The binder covers a surface of the Mytilus perlucin-like protein formed by a stretch of helix, parts of strands and several loops, where acidic residues and lysines lie among aromatic side chains. All structures and binding effects described here are predicted by computation, and none is measured.

Target sequence: MQTDSKWGIYEPEKACPNDWDLFQSYCYYFSVDESNWTDSKSSCQNQESMLAEVVSTEQLAFLTTKAGEYGSKFYFLGGSDIVTEGEWIWTTSRTNFTVTNWTPSAPSDDKGKENCLEMRKGAGYQWNDVHCDKNKTYICQRPLL

Starting minibinder, 73 residues: EVDYDDLTREERREFRRFLKQLRRELYEKASSPEEYEEKLKEMRQNLDETFEEFLKELRRKKGLRGRRRRRRR

Folding the sequences together gives this model.
Amino acid sequence: MQTDSKWGIYEPEKACPNDWDLFQSYCYYFSVDESNWTDSKSSCQNQESMLAEVVSTEQLAFLTTKAGEYGSKFYFLGGSDIVTEGEWIWTTSRTNFTVTNWTPSAPSDDKGKENCLEMRKGAGYQWNDVHCDKNKTYICQRPLL
Amino acid sequence: EVDYDDLTREERREFRRFLKQLRRELYEKASSPEEYEEKLKEMRQNLDETFEEFLKELRRKKGLRGRRRRRRR
Repeated sequence: MQTDSKWGIYEPEKACPNDWDLFQSYCYYFSVDESNWTDSKSSCQNQESMLAEVVSTEQLAFLTTKAGEYGSKFYFLGGSDIVTEGEWIWTTSRTNFTVTNWTPSAPSDDKGKENCLEMRKGAGYQWNDVHCDKNKTYICQRPLL
Repeated sequence: EVDYDDLTREERREFRRFLKQLRRELYEKASSPEEYEEKLKEMRQNLDETFEEFLKELRRKKGLRGRRRRRRR
């Protein structure tokens, strides 16, 4: 029985909502809106998702590739060191970073006010710490289904 | 001199749909999975051109919408 796949390989693209991208067992939303970090996190939660948390090099590569395709200058991710300065955690899972992609000069702790994690287009979507009150686009993730 | 960050919220959604359509067209034209992946790689290496094609289509669409709403000059 043939599916929509031209080469007999089924693509489960319909498993994610419209405007979300499938990767492995998750759907990802690259926002078109800009919000501060807290409102970005709430926006993801309102969509039954969470700010993206990077736990594998494959996931990192996927997010970097899609960020480049969509082209926003910045994307918030779900990492922060607001609880303990210098100790970066994924705030929803409450786990330490095991995969990172910091720019060579980041994270910076010069002001103690740059407590939120972003990807930066100008650095090839490497990671930077930024003021949580800045308005950026953001990435949500949710489990498939 | 328009870039992605100058787009409105809806125009950004339109750009995503444009990319999805473009990937579908590359898929339909490819004769093998390997050719499809090669064409995707080429598209990703030419994102500025892809964005300019989108801007052309966006301007054409706005012109058509304007003509339908305006019966007379």

The binder's first helix runs from target V32, D33 and E34, past F30, Y70 and E69, to K6 and W7. Its N-terminal loop meets target Y70 to K73, and its later helices reach target W7, T65 and E69. Each step alters the working design, the best one so far.

## Step 1: R9H, F15L, R44K

Carrying R9H, F15L and R44K, the binder is predicted to bind less well than the starting design. Originally, binder R9 and R44 form salt bridges with target D33 and E69, and F15 rests against target Y70. The variant cannot be placed reliably, so the cause is unresolved, and the changes are dropped.

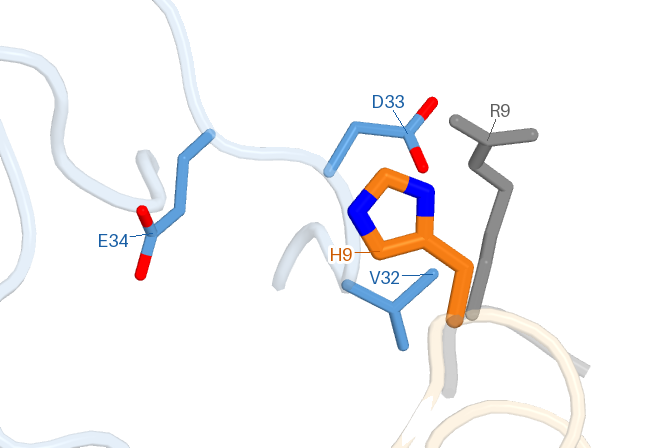
R9H near target V32, D33 and E34, with the old side chain gray, the new one orange and target residues blue. The close-ups each come from a single predicted structure, whose polar contacts are dashed; a bond that most other predictions lack is treated as absent in the text.

## Step 2: R9E, E28D, R44Y

For the R9E, E28D and R44Y variant, the modelled interface binds worse, and its geometry is uncertain. Binder E28 originally holds target K6 through its backbone, which aspartate could also do. Removing the positive partners of target D33 and E69 is a likelier cost, though no change is isolated. None is kept.

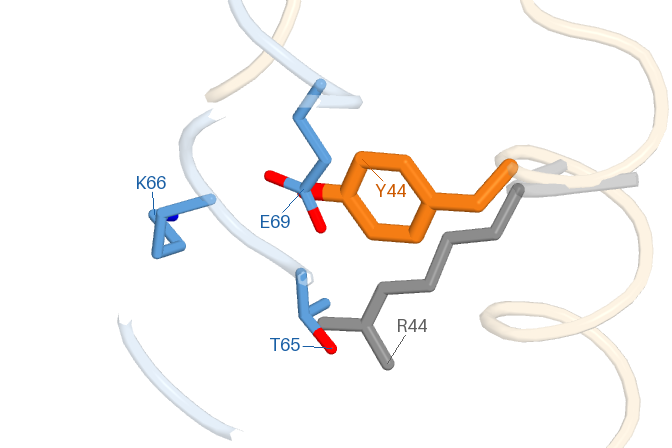
R44Y, superposed on the earlier pose, beside target T65, K66 and E69.

## Step 3: R16Q

The interaction made by the R16Q variant loses predicted strength against the working design, so R16 stays. This arginine hydrogen-bonds to the backbone of target F30 and S31 and lies against target F30, V32 and Y70. Glutamine may cover this partly aromatic patch less well, but there is no dependable pose to confirm it.

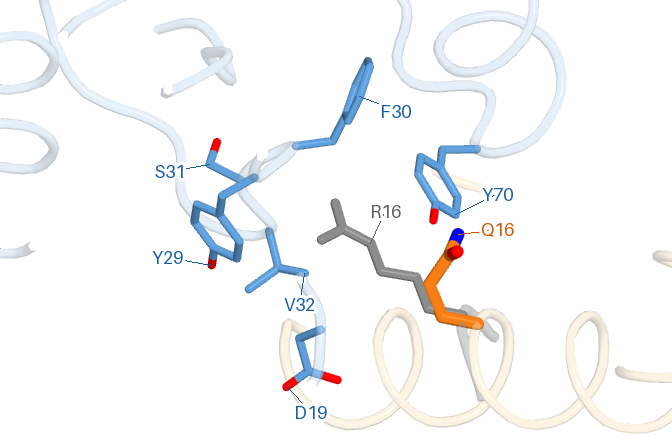
R16Q, overlaid on the earlier pose, among target F30, S31, V32 and Y70.

## Step 4: R12Y, R23S, R44Y

Computed affinity after R12Y, R23S and R44Y stands below that of the working design, which is retained. Binder R12 pairs with target E34, while R23 and R44 both pair with target E69. Neutral replacements cannot form these salt bridges, a plausible reason for the decline, although the variant's placement is uncertain.

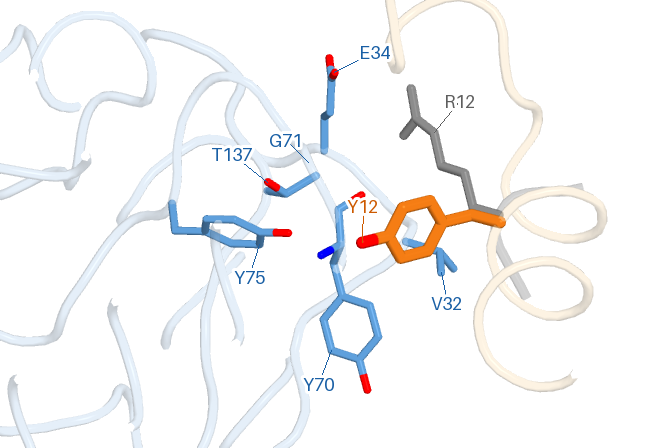
R12Y, superposed on the earlier pose, with target V32, E34, Y70 and T137.

## Step 5: R23K

Set against the working design, the R23K variant is predicted to bind much tighter, and it is carried forward. In the first helix, lysine keeps arginine's salt bridge to target E69 and remains near the like charge of target K66. The contacts therefore do not explain the gain.

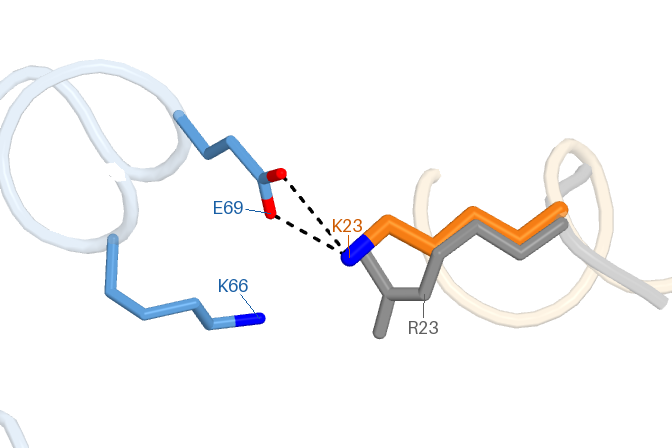
R23K with target K66 and E69.

## Step 6: R16H, L19I, K20R

Carrying R16H, L19I and K20R, the binder is improved in predicted binding and becomes the working design. Binder K20 has no stable contact, whereas R20 forms salt bridges with target D19 and D21 and hydrogen-bonds to target Y70 and the D19 backbone. Binder R17 also gains a bridge to D19.

Binder H16 stays against target F30 and Y70 without arginine's hydrogen bonds, and I19 stays against Y70. The network around R20 may outweigh those lost bonds, but the changes are not tested separately.

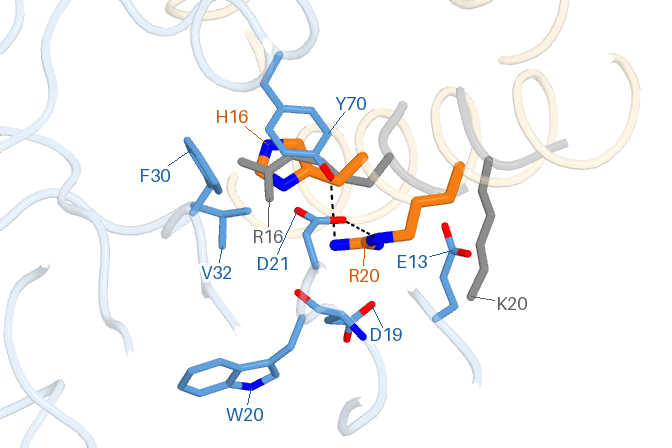
R16H and K20R with target D19, D21, F30 and Y70.

## Step 7: R44E

For the R44E variant, the modelled interface binds far worse. This second-helix position still touches target T65, but its salt bridge with target E69 becomes a meeting of negative charges. Binder R12 also loses its bridge to target E34. The acidic E69 appears to need a positive partner here, and R44 is retained.

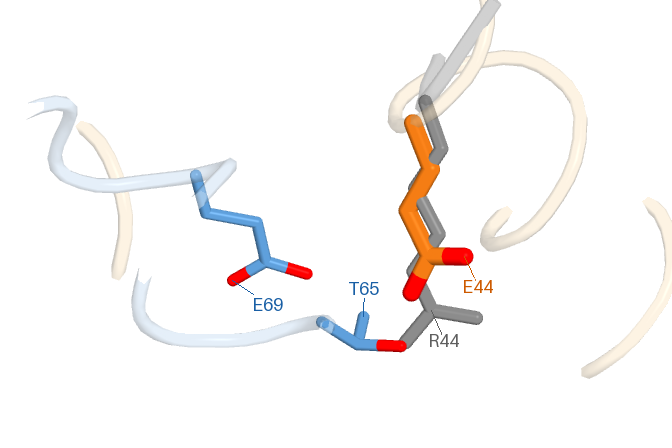
R44E beside target T65 and E69.

## Step 8: D5L, R9K, R12K

The interaction made by the D5L, R9K and R12K variant loses much of its predicted strength, and the changes are discarded. Binder L5 touches target K73 without aspartate's salt bridge, while K9 still pairs with target D33. Binder K12 touches target V32 but neither bonds to its backbone nor bridges to target E34, suggesting that charge alone cannot replace arginine's reach and hydrogen bonding.

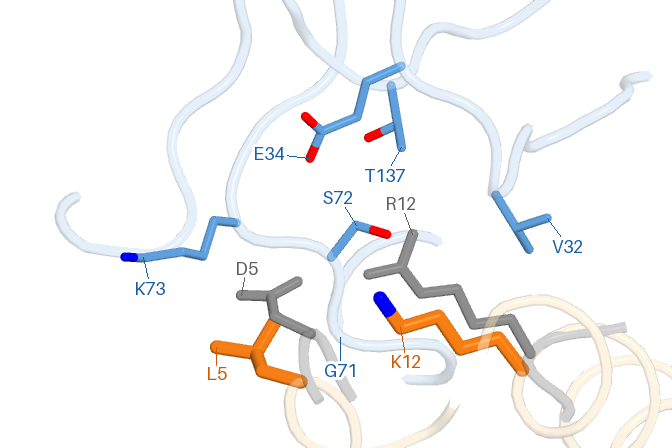
D5L and R12K with target V32, E34 and K73.

## Step 9: F15H, Y27R

Expected affinity after F15H and Y27R stands above that of the working design, and both are adopted. Binder H15 keeps a ring against target Y70 and adds a hydrogen bond to its backbone, which phenylalanine's side chain cannot make. Binder R27 gives up some of tyrosine's contact with target K6 but keeps its own backbone bond there and still lies against target W7. The backbone of binder S31 gains a bond to W7. Either change could account for the improvement.

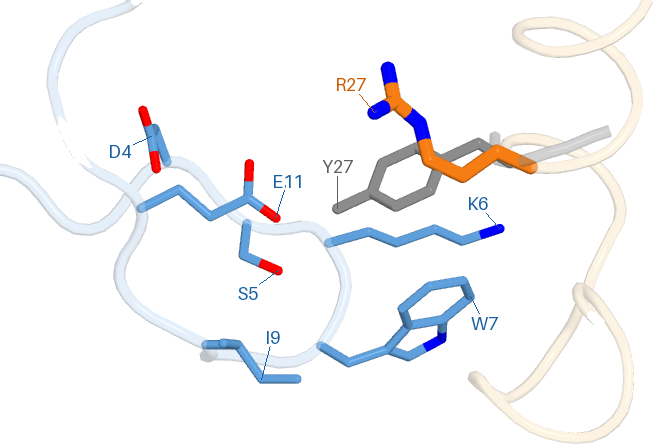
Y27R near target K6 and W7.

## Step 10: Y36I, L47Y

Compared with the working design, the Y36I and L47Y variant is predicted to bind much more weakly and is set aside. In the second helix, I36 loses the contact that Y36 makes with target W7, and the backbone bonds from binder E28, A30 and S31 to target K6 and W7 disappear. In the third helix, Y47 touches target E69 but no longer G68. Loosening around W7 is a likely contributor.

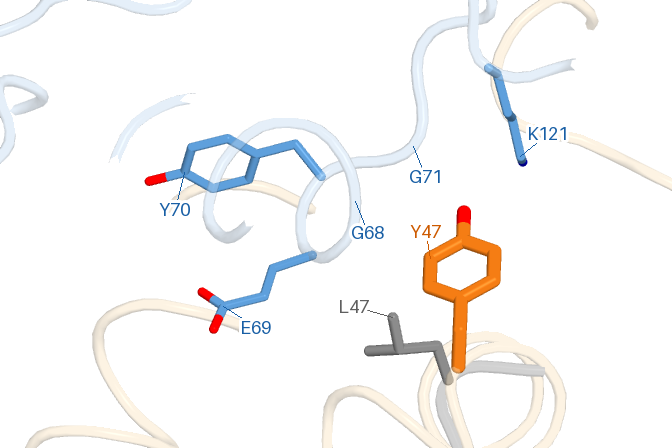
L47Y with target G68, E69 and Y70.

## Step 11: Y4T, R13W, H15Y

Carrying Y4T, R13W and H15Y, the binder is greatly impaired in computed binding. Binder T4 trades tyrosine's packing across target Y70, G71 and S72 for hydrogen bonds to the backbone there. Binder W13 extends from target V32 to D19 and Y29, while binder R17 loses its bridge to D19. Binder Y15 bonds to the backbone of target E69 instead of Y70, and contact with target W7 thins. The new contacts apparently fail to repay these losses, and nothing is kept.

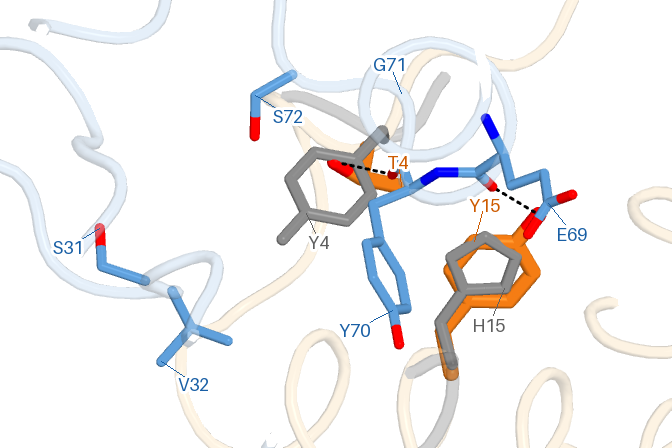
Y4T and H15Y with target E69, Y70, G71 and S72.

## Step 12: R12F

For the R12F variant, the modelled interface binds far worse. Phenylalanine cannot reproduce arginine's bonds to target E34 and the V32 backbone, and settles against target G71, S72 and T137. The binder shifts, and its Y4 leaves target Y70, G71 and S72. R12, which is retained, thus seems to hold this end of the binder in place.

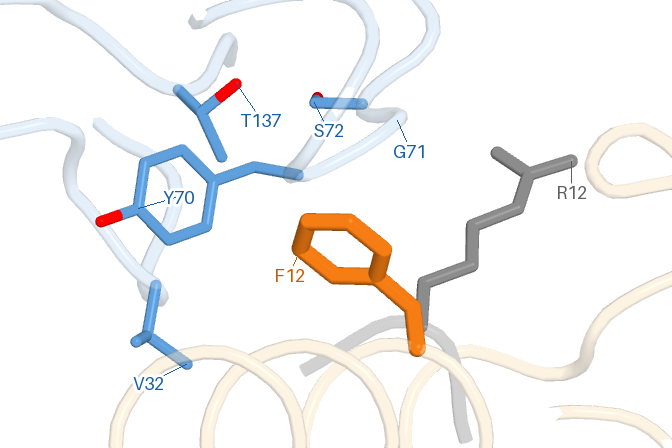
R12F near target G71, S72 and T137, with the old binder overlaid on the new pose.

## Step 13: R9P

The interaction made by the R9P variant roughly keeps the predicted strength of the working design, which stays as it is. Proline gives up the salt bridge to target D33 and touches target V32 instead. That bridge appears dispensable here, and proline is often tolerated near the start of a helix.

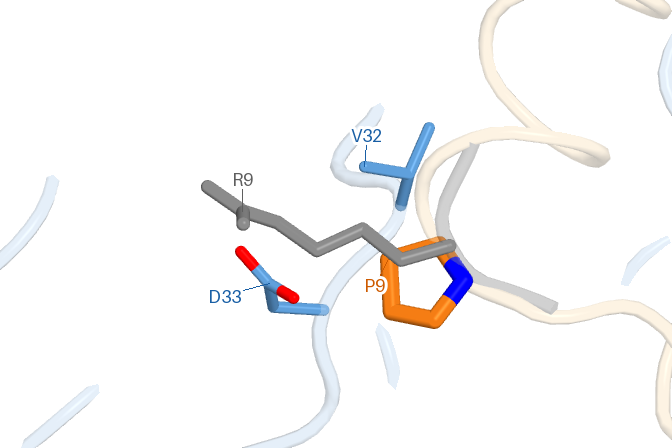
R9P beside target V32 and D33.

## Step 14: H15Y, Y27 position R27P, S31R

Computed affinity after H15Y, R27P and S31R stands far below that of the working design, and all are dropped. Binder Y15 again moves its hydrogen bond to the backbone of target E69. Binder P27 and R31 lose their positions' hold on target K6 and W7, and K23 loses its bridge to E69. Proline may distort the end of the first helix, though its effect is not isolated.

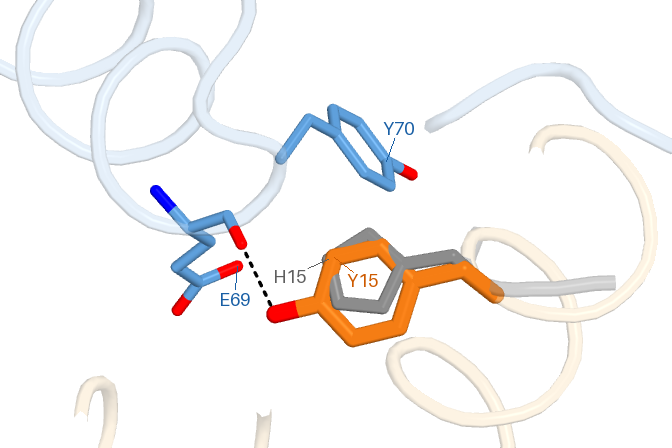
H15Y with target E69 and Y70.

## Step 15: D3Y

The D3Y variant and the working design are predicted to bind about equally, so D3 remains. In the binder's N-terminal loop, aspartate pairs with target K73, whereas tyrosine finds no lasting partner. This peripheral salt bridge probably contributes little.

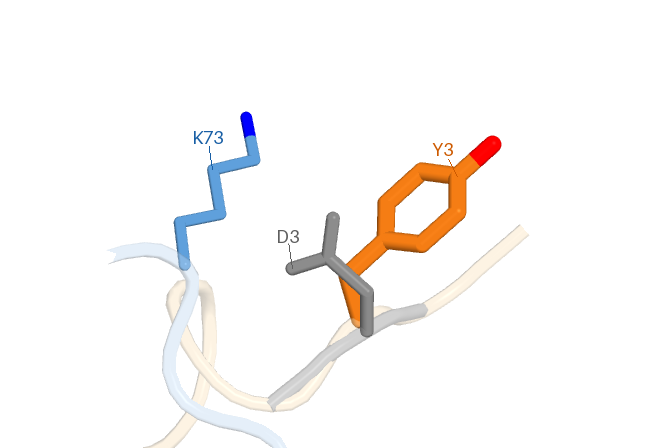
D3Y with target K73.

## Step 16: R12N

Carrying R12N, the binder is severely impaired in predicted binding, and the change is rejected. Asparagine loses target V32 and E34 and only grazes target K73. The binder shifts, again pulling Y4 from its patch, and new contacts by binder H16 and R20 do not compensate. Although polar, asparagine is probably too short to do arginine's job.

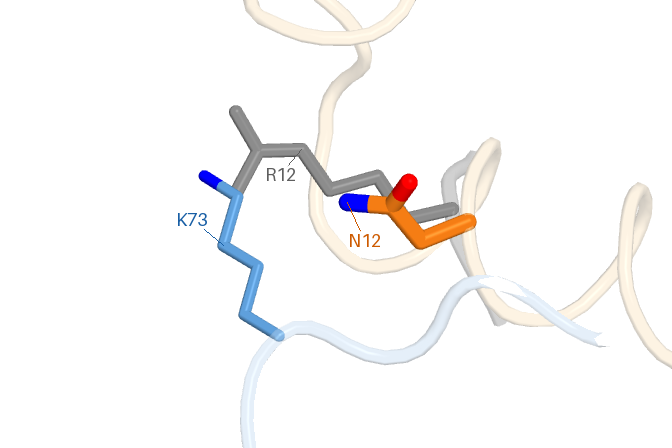
R12N near target K73, with the old binder overlaid on the new pose.

## The final design and what the target favors

The best design is that of step 9, which carries F15H, R16H, L19I, K20R, R23K and Y27R. It is predicted to bind far better than the start, with a confidently modelled interface.

Final sequence: EVDYDDLTREERREHHRFIRQLKRELREKASSPEEYEEKLKEMRQNLDETFEEFLKELRRKKGLRGRRRRRRR

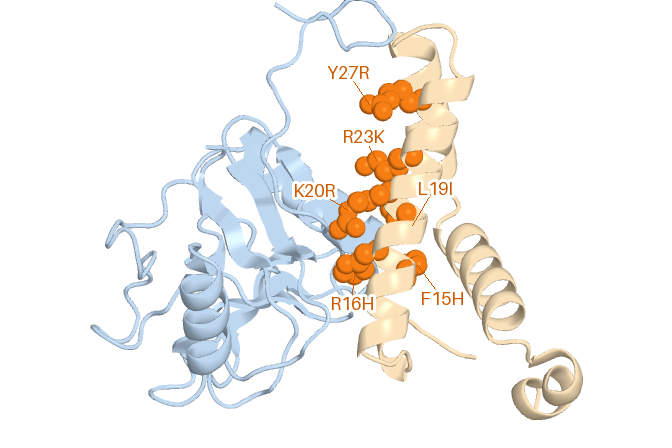
The whole final complex, with the target pale blue, the binder pale orange and side chains that differ from the start as orange spheres.

The predictions favor positive side chains facing the target's acidic residues. Binder R12 has the clearest support, spanning target E34 and the V32 backbone. Target E69 is best served by arginine at binder position 44 and lysine at 23, so the two basic residues are not interchangeable. Changes made in groups also support R20 against target D19 and D21, and H15, H16 and I19 around target Y70.

At the ends of the interface, grouped changes suggest keeping aromatic rings at binder positions 4 and 36, against target Y70 to S72 and W7 respectively, along with the backbone bonds to target K6 and W7. The salt bridges from binder positions 3 and 9 each appear expendable. The predictions disfavor replacing R12, placing an acid at 44 and, less certainly, putting tyrosine at 15 or proline at 27.